Target, phosphoribosyltransferase domain-containing protein: MTVEKRYLTADELLADSFRLANLILDAGFRPTHIVGIWRGGAPVGIAVQELLEYHGVRADHIAIRTASYTGIDRQEPEVRVYSLGYLIDTLEPTDRLLVIDDVFDSGRSIDAFLRELRARCRHNTPDTIRIATVYYKPARTKVPLKPDFYVHRTDEWLVFPHEIDGLSQEEIRRHKPDAALILREH

Starting nanobody binder, numbered sequentially: QVQLQESGGGLVQPGGSLRLSCAASGFTFSEEIMSWVRQAPGEGREWVSSIVPSGDYSYYADSVKGRFTIARDNVKNTLYLLMDSLKSDDTAVYYCAKDPYYYSTTKDFVYWGQGTQVTVSS

All structures and binding outcomes here are computed predictions, not measurements.

## Mutant 1

Q: Could P53L/Y57E boost predicted binding to the target?

A: No, it is predicted to reduce binding sharply. In the parent sequence, binder Pro53 rests on target Pro138 and Thr141, and binder Tyr57 on target Lys142. The mutant cannot be placed reliably, so neither mutation can be singled out, and both are dropped.

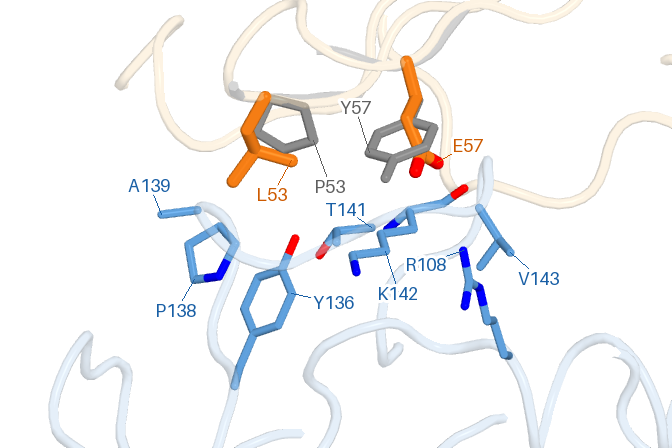
P53L/Y57E overlaid on the parent pose near target Pro138, Thr141 and Lys142, with old side chains gray, new ones orange and target residues blue. In every panel, a dashed line is a polar contact in that particular model; only those that persist from model to model count as bonds in the text.

## Mutant 2

Q: Evaluate S104W: better binder, worse binder, or equivalent?

A: About equivalent, as predicted. Binder Ser104 has no stable contact, whereas tryptophan reaches target Leu114 and Arg118, and binder Pro100 gains target Leu145. The extra packing brings no evident benefit, so serine stays.

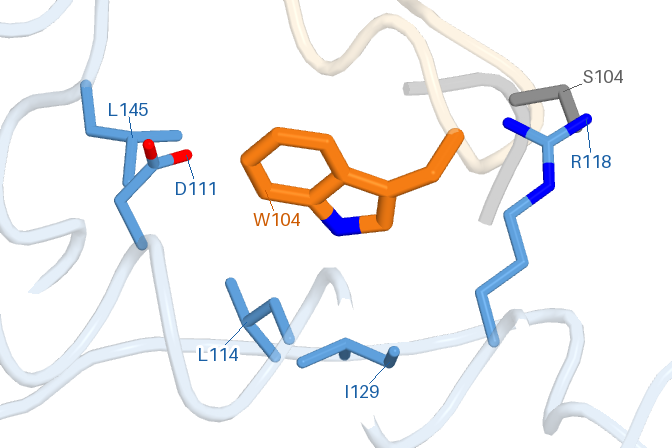
S104W beside target Leu114 and Arg118.

## Mutant 3

Q: How does E31D change binding?

A: It boosts predicted binding. Like glutamate, this CDR1 aspartate forms a salt bridge with target Arg153, packs against Pro138 and makes a backbone hydrogen bond to Tyr136. Elsewhere, binder Pro100 gains target Leu145 and Lys146, and binder Tyr103 hydrogen-bonds to target Arg115. The shorter acid may let the binder settle closer. E31D joins the parent sequence.

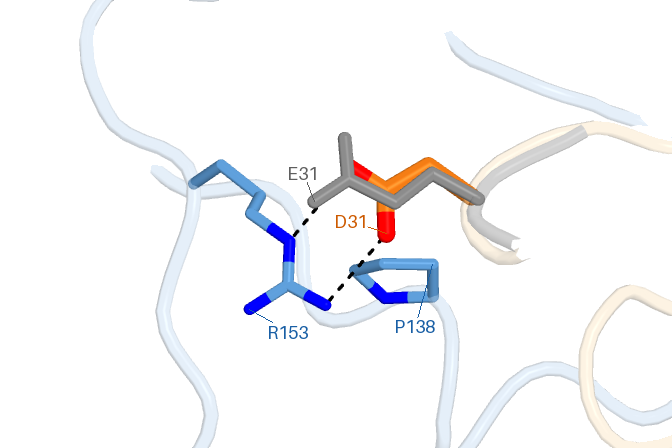
E31D beside target Pro138 and Arg153.

## Mutant 4

Q: Would you expect P53L alone to help the binder engage the target?

A: No, it is expected to hinder engagement severely. Binder Pro53 fits against target Pro138 and Thr141, but leucine yields no dependable pose. Proline's compact, rigid ring may both suit this surface and shape CDR2. Proline stays.

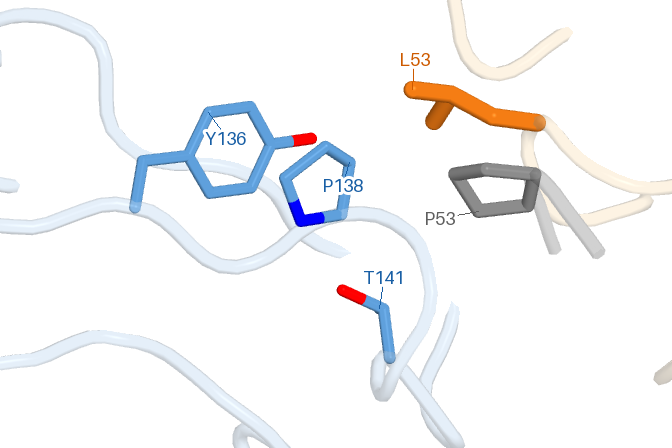
P53L near target Tyr136, Pro138 and Thr141.

## Mutant 5

Q: Could P100L/Y101M strengthen predicted binding?

A: Yes, it boosts modelled binding. Contact with target Leu145 and Lys146 passes from binder Pro100 to the flexible, hydrophobic Met101, where tyrosine had no lasting partner. Binder Tyr102 leaves target Pro144 for Leu145, Arg118 and a hydrogen bond to Asp111, while binder Tyr103 loses target Arg115. CDR3 appears to rearrange, and both mutations carry forward with shared credit.

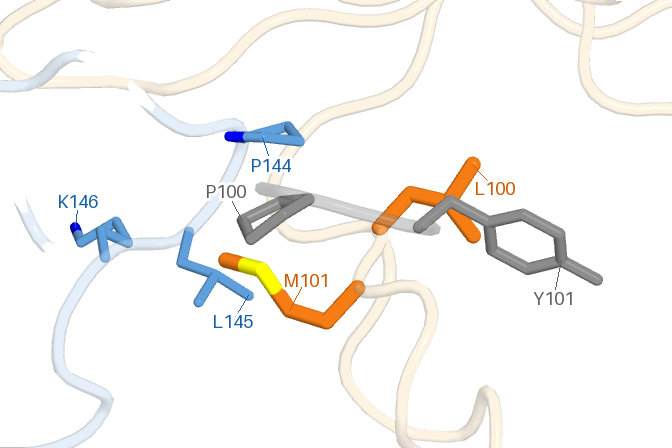
P100L/Y101M near target Pro144, Leu145 and Lys146.

## Mutant 6

Q: Is V52S a better binder, a worse binder, or equivalent?

A: A far worse binder, by prediction. Binder Val52 lies against target Thr141, Lys142 and Val143, while serine only grazes Thr141. Lost nonpolar packing probably outweighs new contacts from binder Ile33 and Tyr102 to target Lys146 and Pro144, respectively. Valine stays.

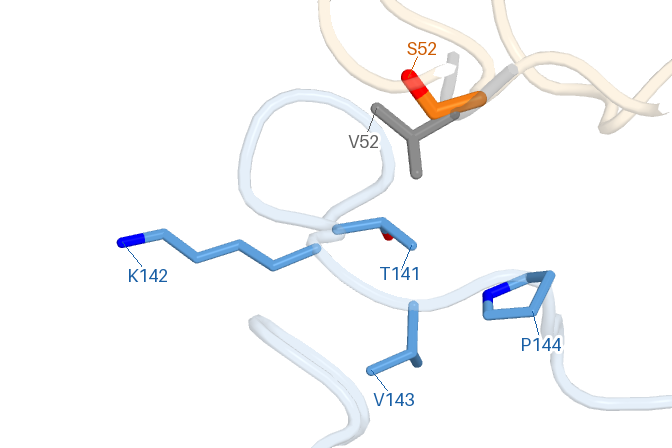
V52S beside target Thr141, Lys142 and Val143.

## Mutant 7

Q: What does V52G/S104R/T106N do to binding?

A: It greatly erodes predicted binding, leaving no trustworthy pose. Glycine removes the binder's Val52 side chain, a plausible cause given V52S. However, binder Ser104, hydrogen-bonded to the target's Asp127 backbone, and the loosely contacting Thr106 change too. None of these mutations is kept.

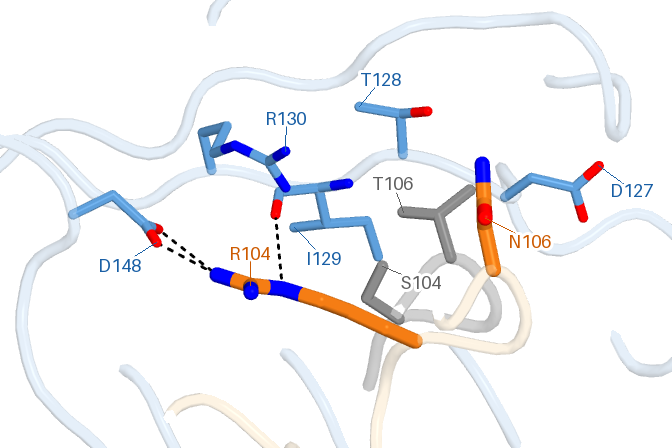
S104R/T106N near target Asp127, Thr128 and Arg130.

## Mutant 8

Q: Should Y57E/T105H help engagement?

A: No, it is expected to hinder engagement. Binder Glu57 still touches target Lys142, which gains a salt bridge with binder Asp56. Binder His105 packs against target Asp127, but the hydrogen bonds from binder positions 104 and 105 to that residue's backbone disappear. Losing these bonds or the aromatic ring may be responsible. The parent sequence stands.

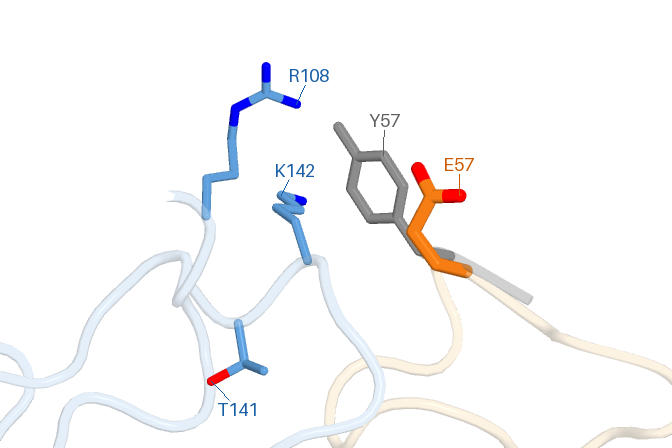
Y57E near target Arg108, Thr141 and Lys142.

## Mutant 9

Q: Could I33V tighten the binder's modelled hold?

A: Yes, it is predicted to boost binding. Both side chains meet target Pro144 and Leu145, so the contacts do not explain the gain, though the smaller one may fit more comfortably. I33V enters the parent sequence.

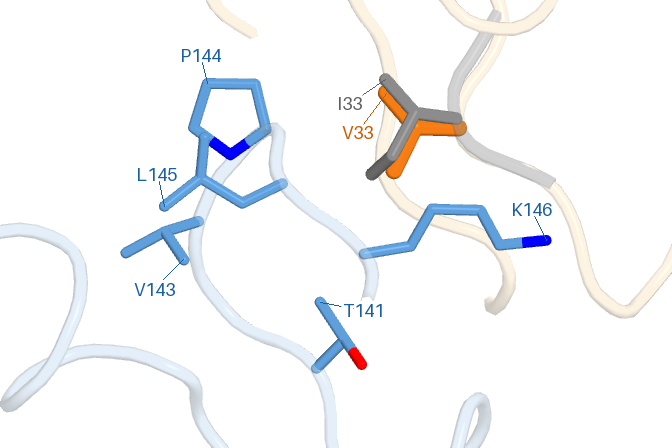
I33V beside target Pro144 and Leu145.

## Mutant 10

Q: Evaluate V52S in this new parent sequence: better, worse, or equivalent?

A: A worse binder again, in the prediction. Packing along target Thr141 to Val143 shrinks to a glancing touch on Thr141. A new hydrogen bond from binder Tyr59 to the target's Val143 backbone apparently cannot compensate, and valine remains.

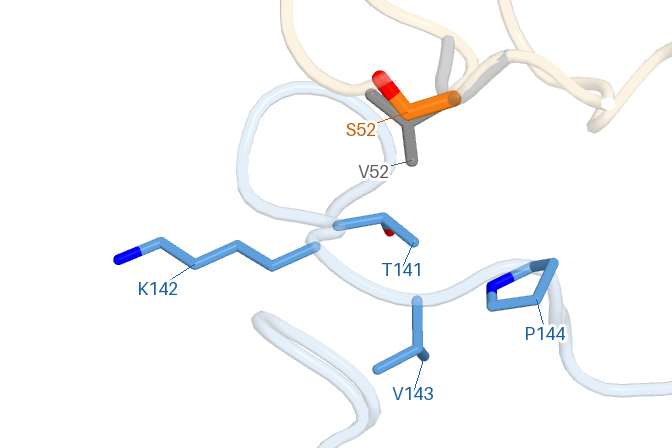
V52S alongside target Thr141 to Pro144.

## Mutant 11

Q: How does L100A affect binding?

A: It erodes predicted binding. Neither residue consistently touches the target, yet the backbone hydrogen bond between binder Thr105 and target Asp127 is lost. Leucine may act indirectly by supporting the shape of CDR3, and it is retained.

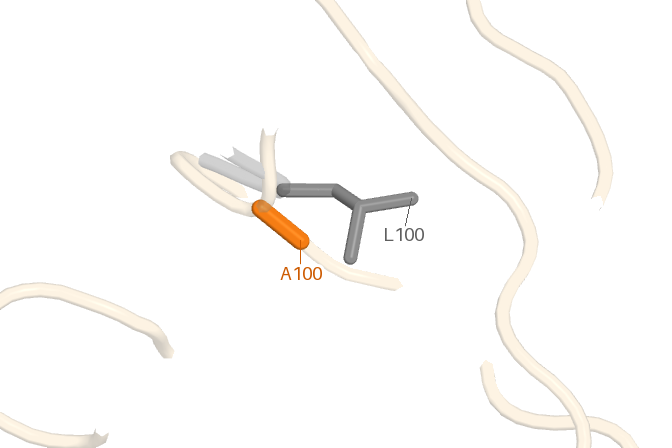
L100A, with no target residue close enough to draw.

## Mutant 12

Q: Would you expect S58A/Y103F/F109G to aid engagement?

A: Yes, it is expected to help. Lacking a hydroxyl, binder Phe103 loses the hydrogen bond to target Asp148, keeps Leu114, and trades Ile129, Ile131 and Leu145 for Arg118. Binder Met101 takes over both isoleucines, and binder Tyr102 hydrogen-bonds to target Arg115. Binder position 58 stays out of contact, Gly109 gives up target Arg130, and the bonds to target Asp127 vanish. Better hydrophobic packing may explain the gain, but no mutation is isolated. All three carry forward.

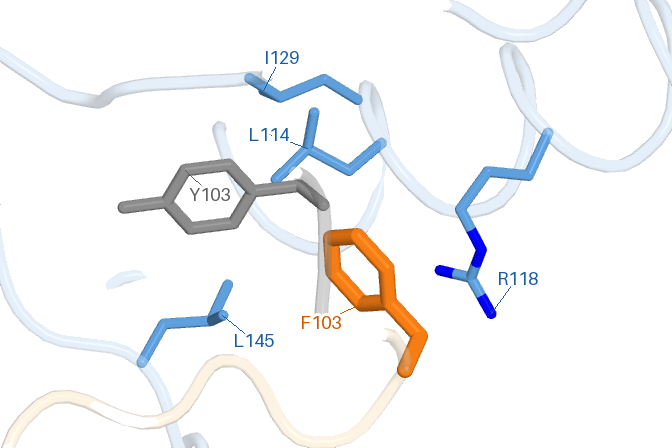
Y103F, with the old binder overlaid on the new pose, near target Leu114, Arg118, Ile129 and Leu145.

## Mutant 13

Q: Could D31F/D99Y/F103W boost predicted binding?

A: No, it greatly reduces computed binding. Binder Phe31 keeps aspartate's neighbors but cannot form the salt bridge with target Arg153, a plausible cost. Binder Tyr99 gains target Leu145 and Lys146, binder Tyr102 loses that leucine, and binder Trp103 keeps phenylalanine's partners. The blame cannot be divided, and all three are discarded.

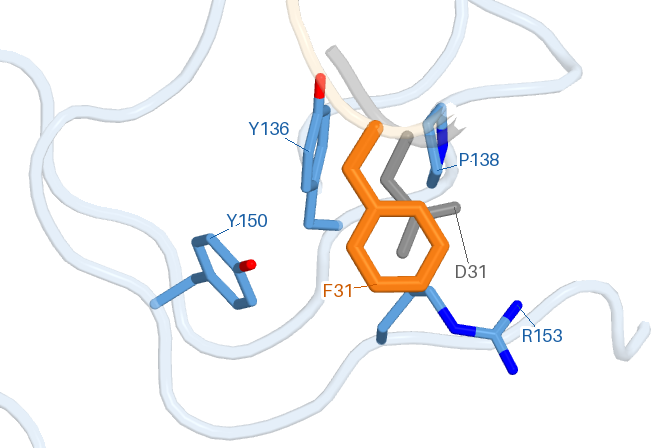
D31F beside target Tyr136, Pro138 and Arg153.

## Mutant 14

Q: Evaluate S50D/Y59F/K107Y: better, worse, or equivalent?

A: A much worse binder, as modelled. Binder Phe59 still covers target Val143 and Pro144 but loses tyrosine's hydrogen bond to the Lys142 backbone. Binder Tyr107 loses lysine's salt bridge with target Asp148, and binder Asp50 presses a charge against the target's nonpolar Pro144, which serine only brushes. Any of these could hurt, and none is kept.

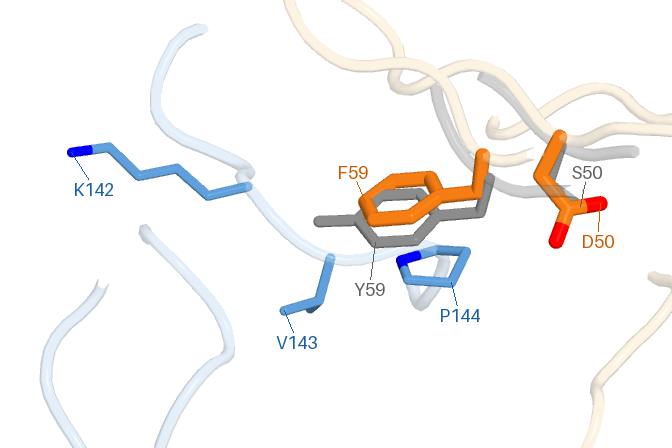
S50D/Y59F near target Lys142, Val143 and Pro144.

## Mutant 15

Q: Briefly, how does A58T change binding?

A: It leaves predicted binding about as is. Neither side chain makes lasting contact with the target, which probably explains the tolerance. The parent sequence keeps alanine.

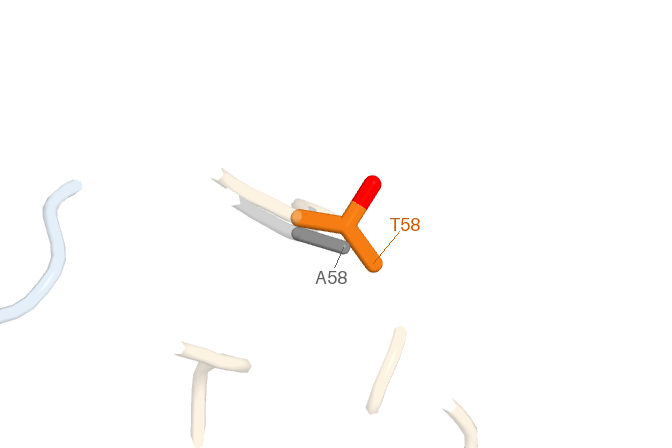
A58T, with no target residue near enough to show.

## Mutant 16

Q: Would Y59L help this binder engage the target?

A: No, it is expected to strongly hinder engagement. Leucine keeps target Pro144 but loses Val143 and the hydrogen bond to the Lys142 backbone. Binder Ser50 gains target Pro144, and binder Asp56 pairs with target Lys142, but tyrosine's ring and hydroxyl seem to be worth more. Tyrosine stays.

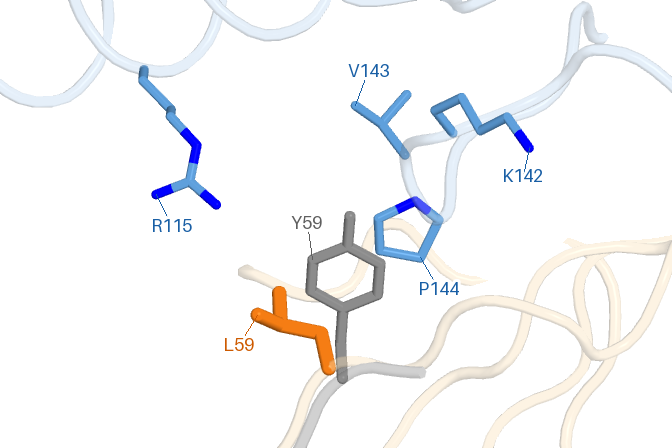
Y59L beside target Lys142, Val143 and Pro144.

## Mutant 17

Q: Could S50M/P53V/F103E raise predicted affinity?

A: No, it drastically reduces modelled binding, and no credible pose emerges. The binder gains bulk beside target Pro144, loses its own Pro53, and swaps the ring contacting target Leu114 and Arg118 for an acid. P53L makes the lost proline a suspect, without proving the case. The parent sequence is unchanged.

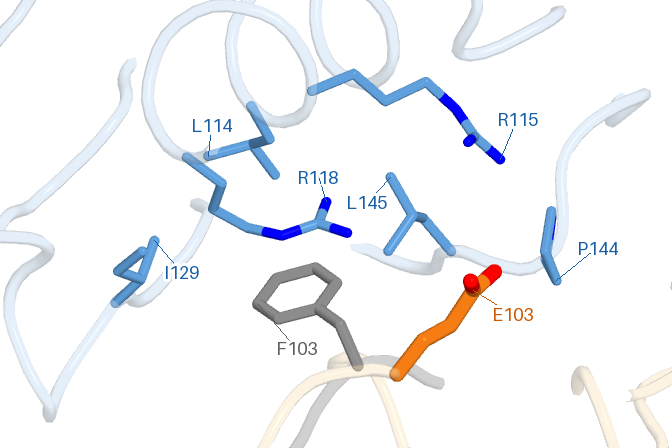
F103E overlaid on the parent pose near target Leu114, Arg115 and Arg118.

## Mutant 18

Q: Is D31E/F103Y better, worse, or equivalent?

A: A worse binder, by prediction. Binder Glu31 keeps aspartate's contacts, while binder Tyr103 regains target Asp148, Ile129, Ile131 and Leu145. Binder Met101 moves from those isoleucines to target Leu145, and binder Tyr102 loses its hydrogen bond to target Arg115 while gaining Arg118. Either reversal may contribute, and neither is kept.

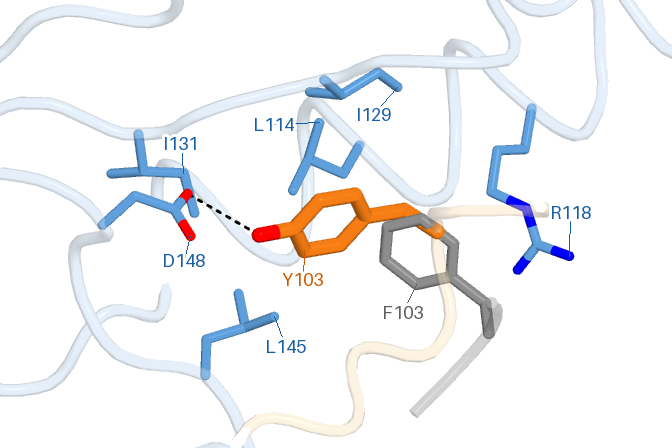
F103Y near target Leu114, Ile129, Ile131 and Asp148.

## The resulting design

The best design carries E31D/I33V/S58A/P100L/Y101M/Y103F/F109G. It is predicted to bind far better than the start, with a confidently modelled interface.

Its sequence: QVQLQESGGGLVQPGGSLRLSCAASGFTFSDEVMSWVRQAPGEGREWVSSIVPSGDYAYYADSVKGRFTIARDNVKNTLYLLMDSLKSDDTAVYYCAKDLMYFSTTKDGVYWGQGTQVTVSS

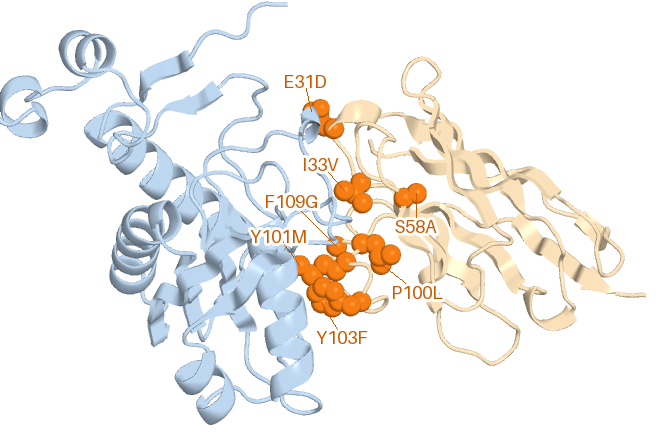
The whole final complex, with the target pale blue, the binder pale orange and side chains that differ from the start as orange spheres.

The predictions favor a close fit along the target's Pro138 to Lys146 stretch. On the binder, that means compact nonpolar Val33, Val52 and Pro53, with Tyr57 against target Lys142 and Tyr59 hydrogen-bonded to its backbone. Binder Asp31 and Glu32 supply acids for target Arg153 and Lys146, with the shorter acid preferred at position 31.

In CDR3, the favored combination puts hydrophobic Met101 on target Ile129 and Ile131, and binder Phe103 on target Leu114 and Arg118. Binder Tyr102 hydrogen-bonds to target Asp111 and Arg115, binder Lys107 pairs with target Asp148, and binder Leu100 seems to help indirectly.

The predictions argue against shrinking binder Val52 or Leu100 and against replacing Pro53 or Tyr59. Removing the salt bridges also looks risky, though that evidence comes only from combined mutations. Extra contacts alone do not ensure better predicted binding.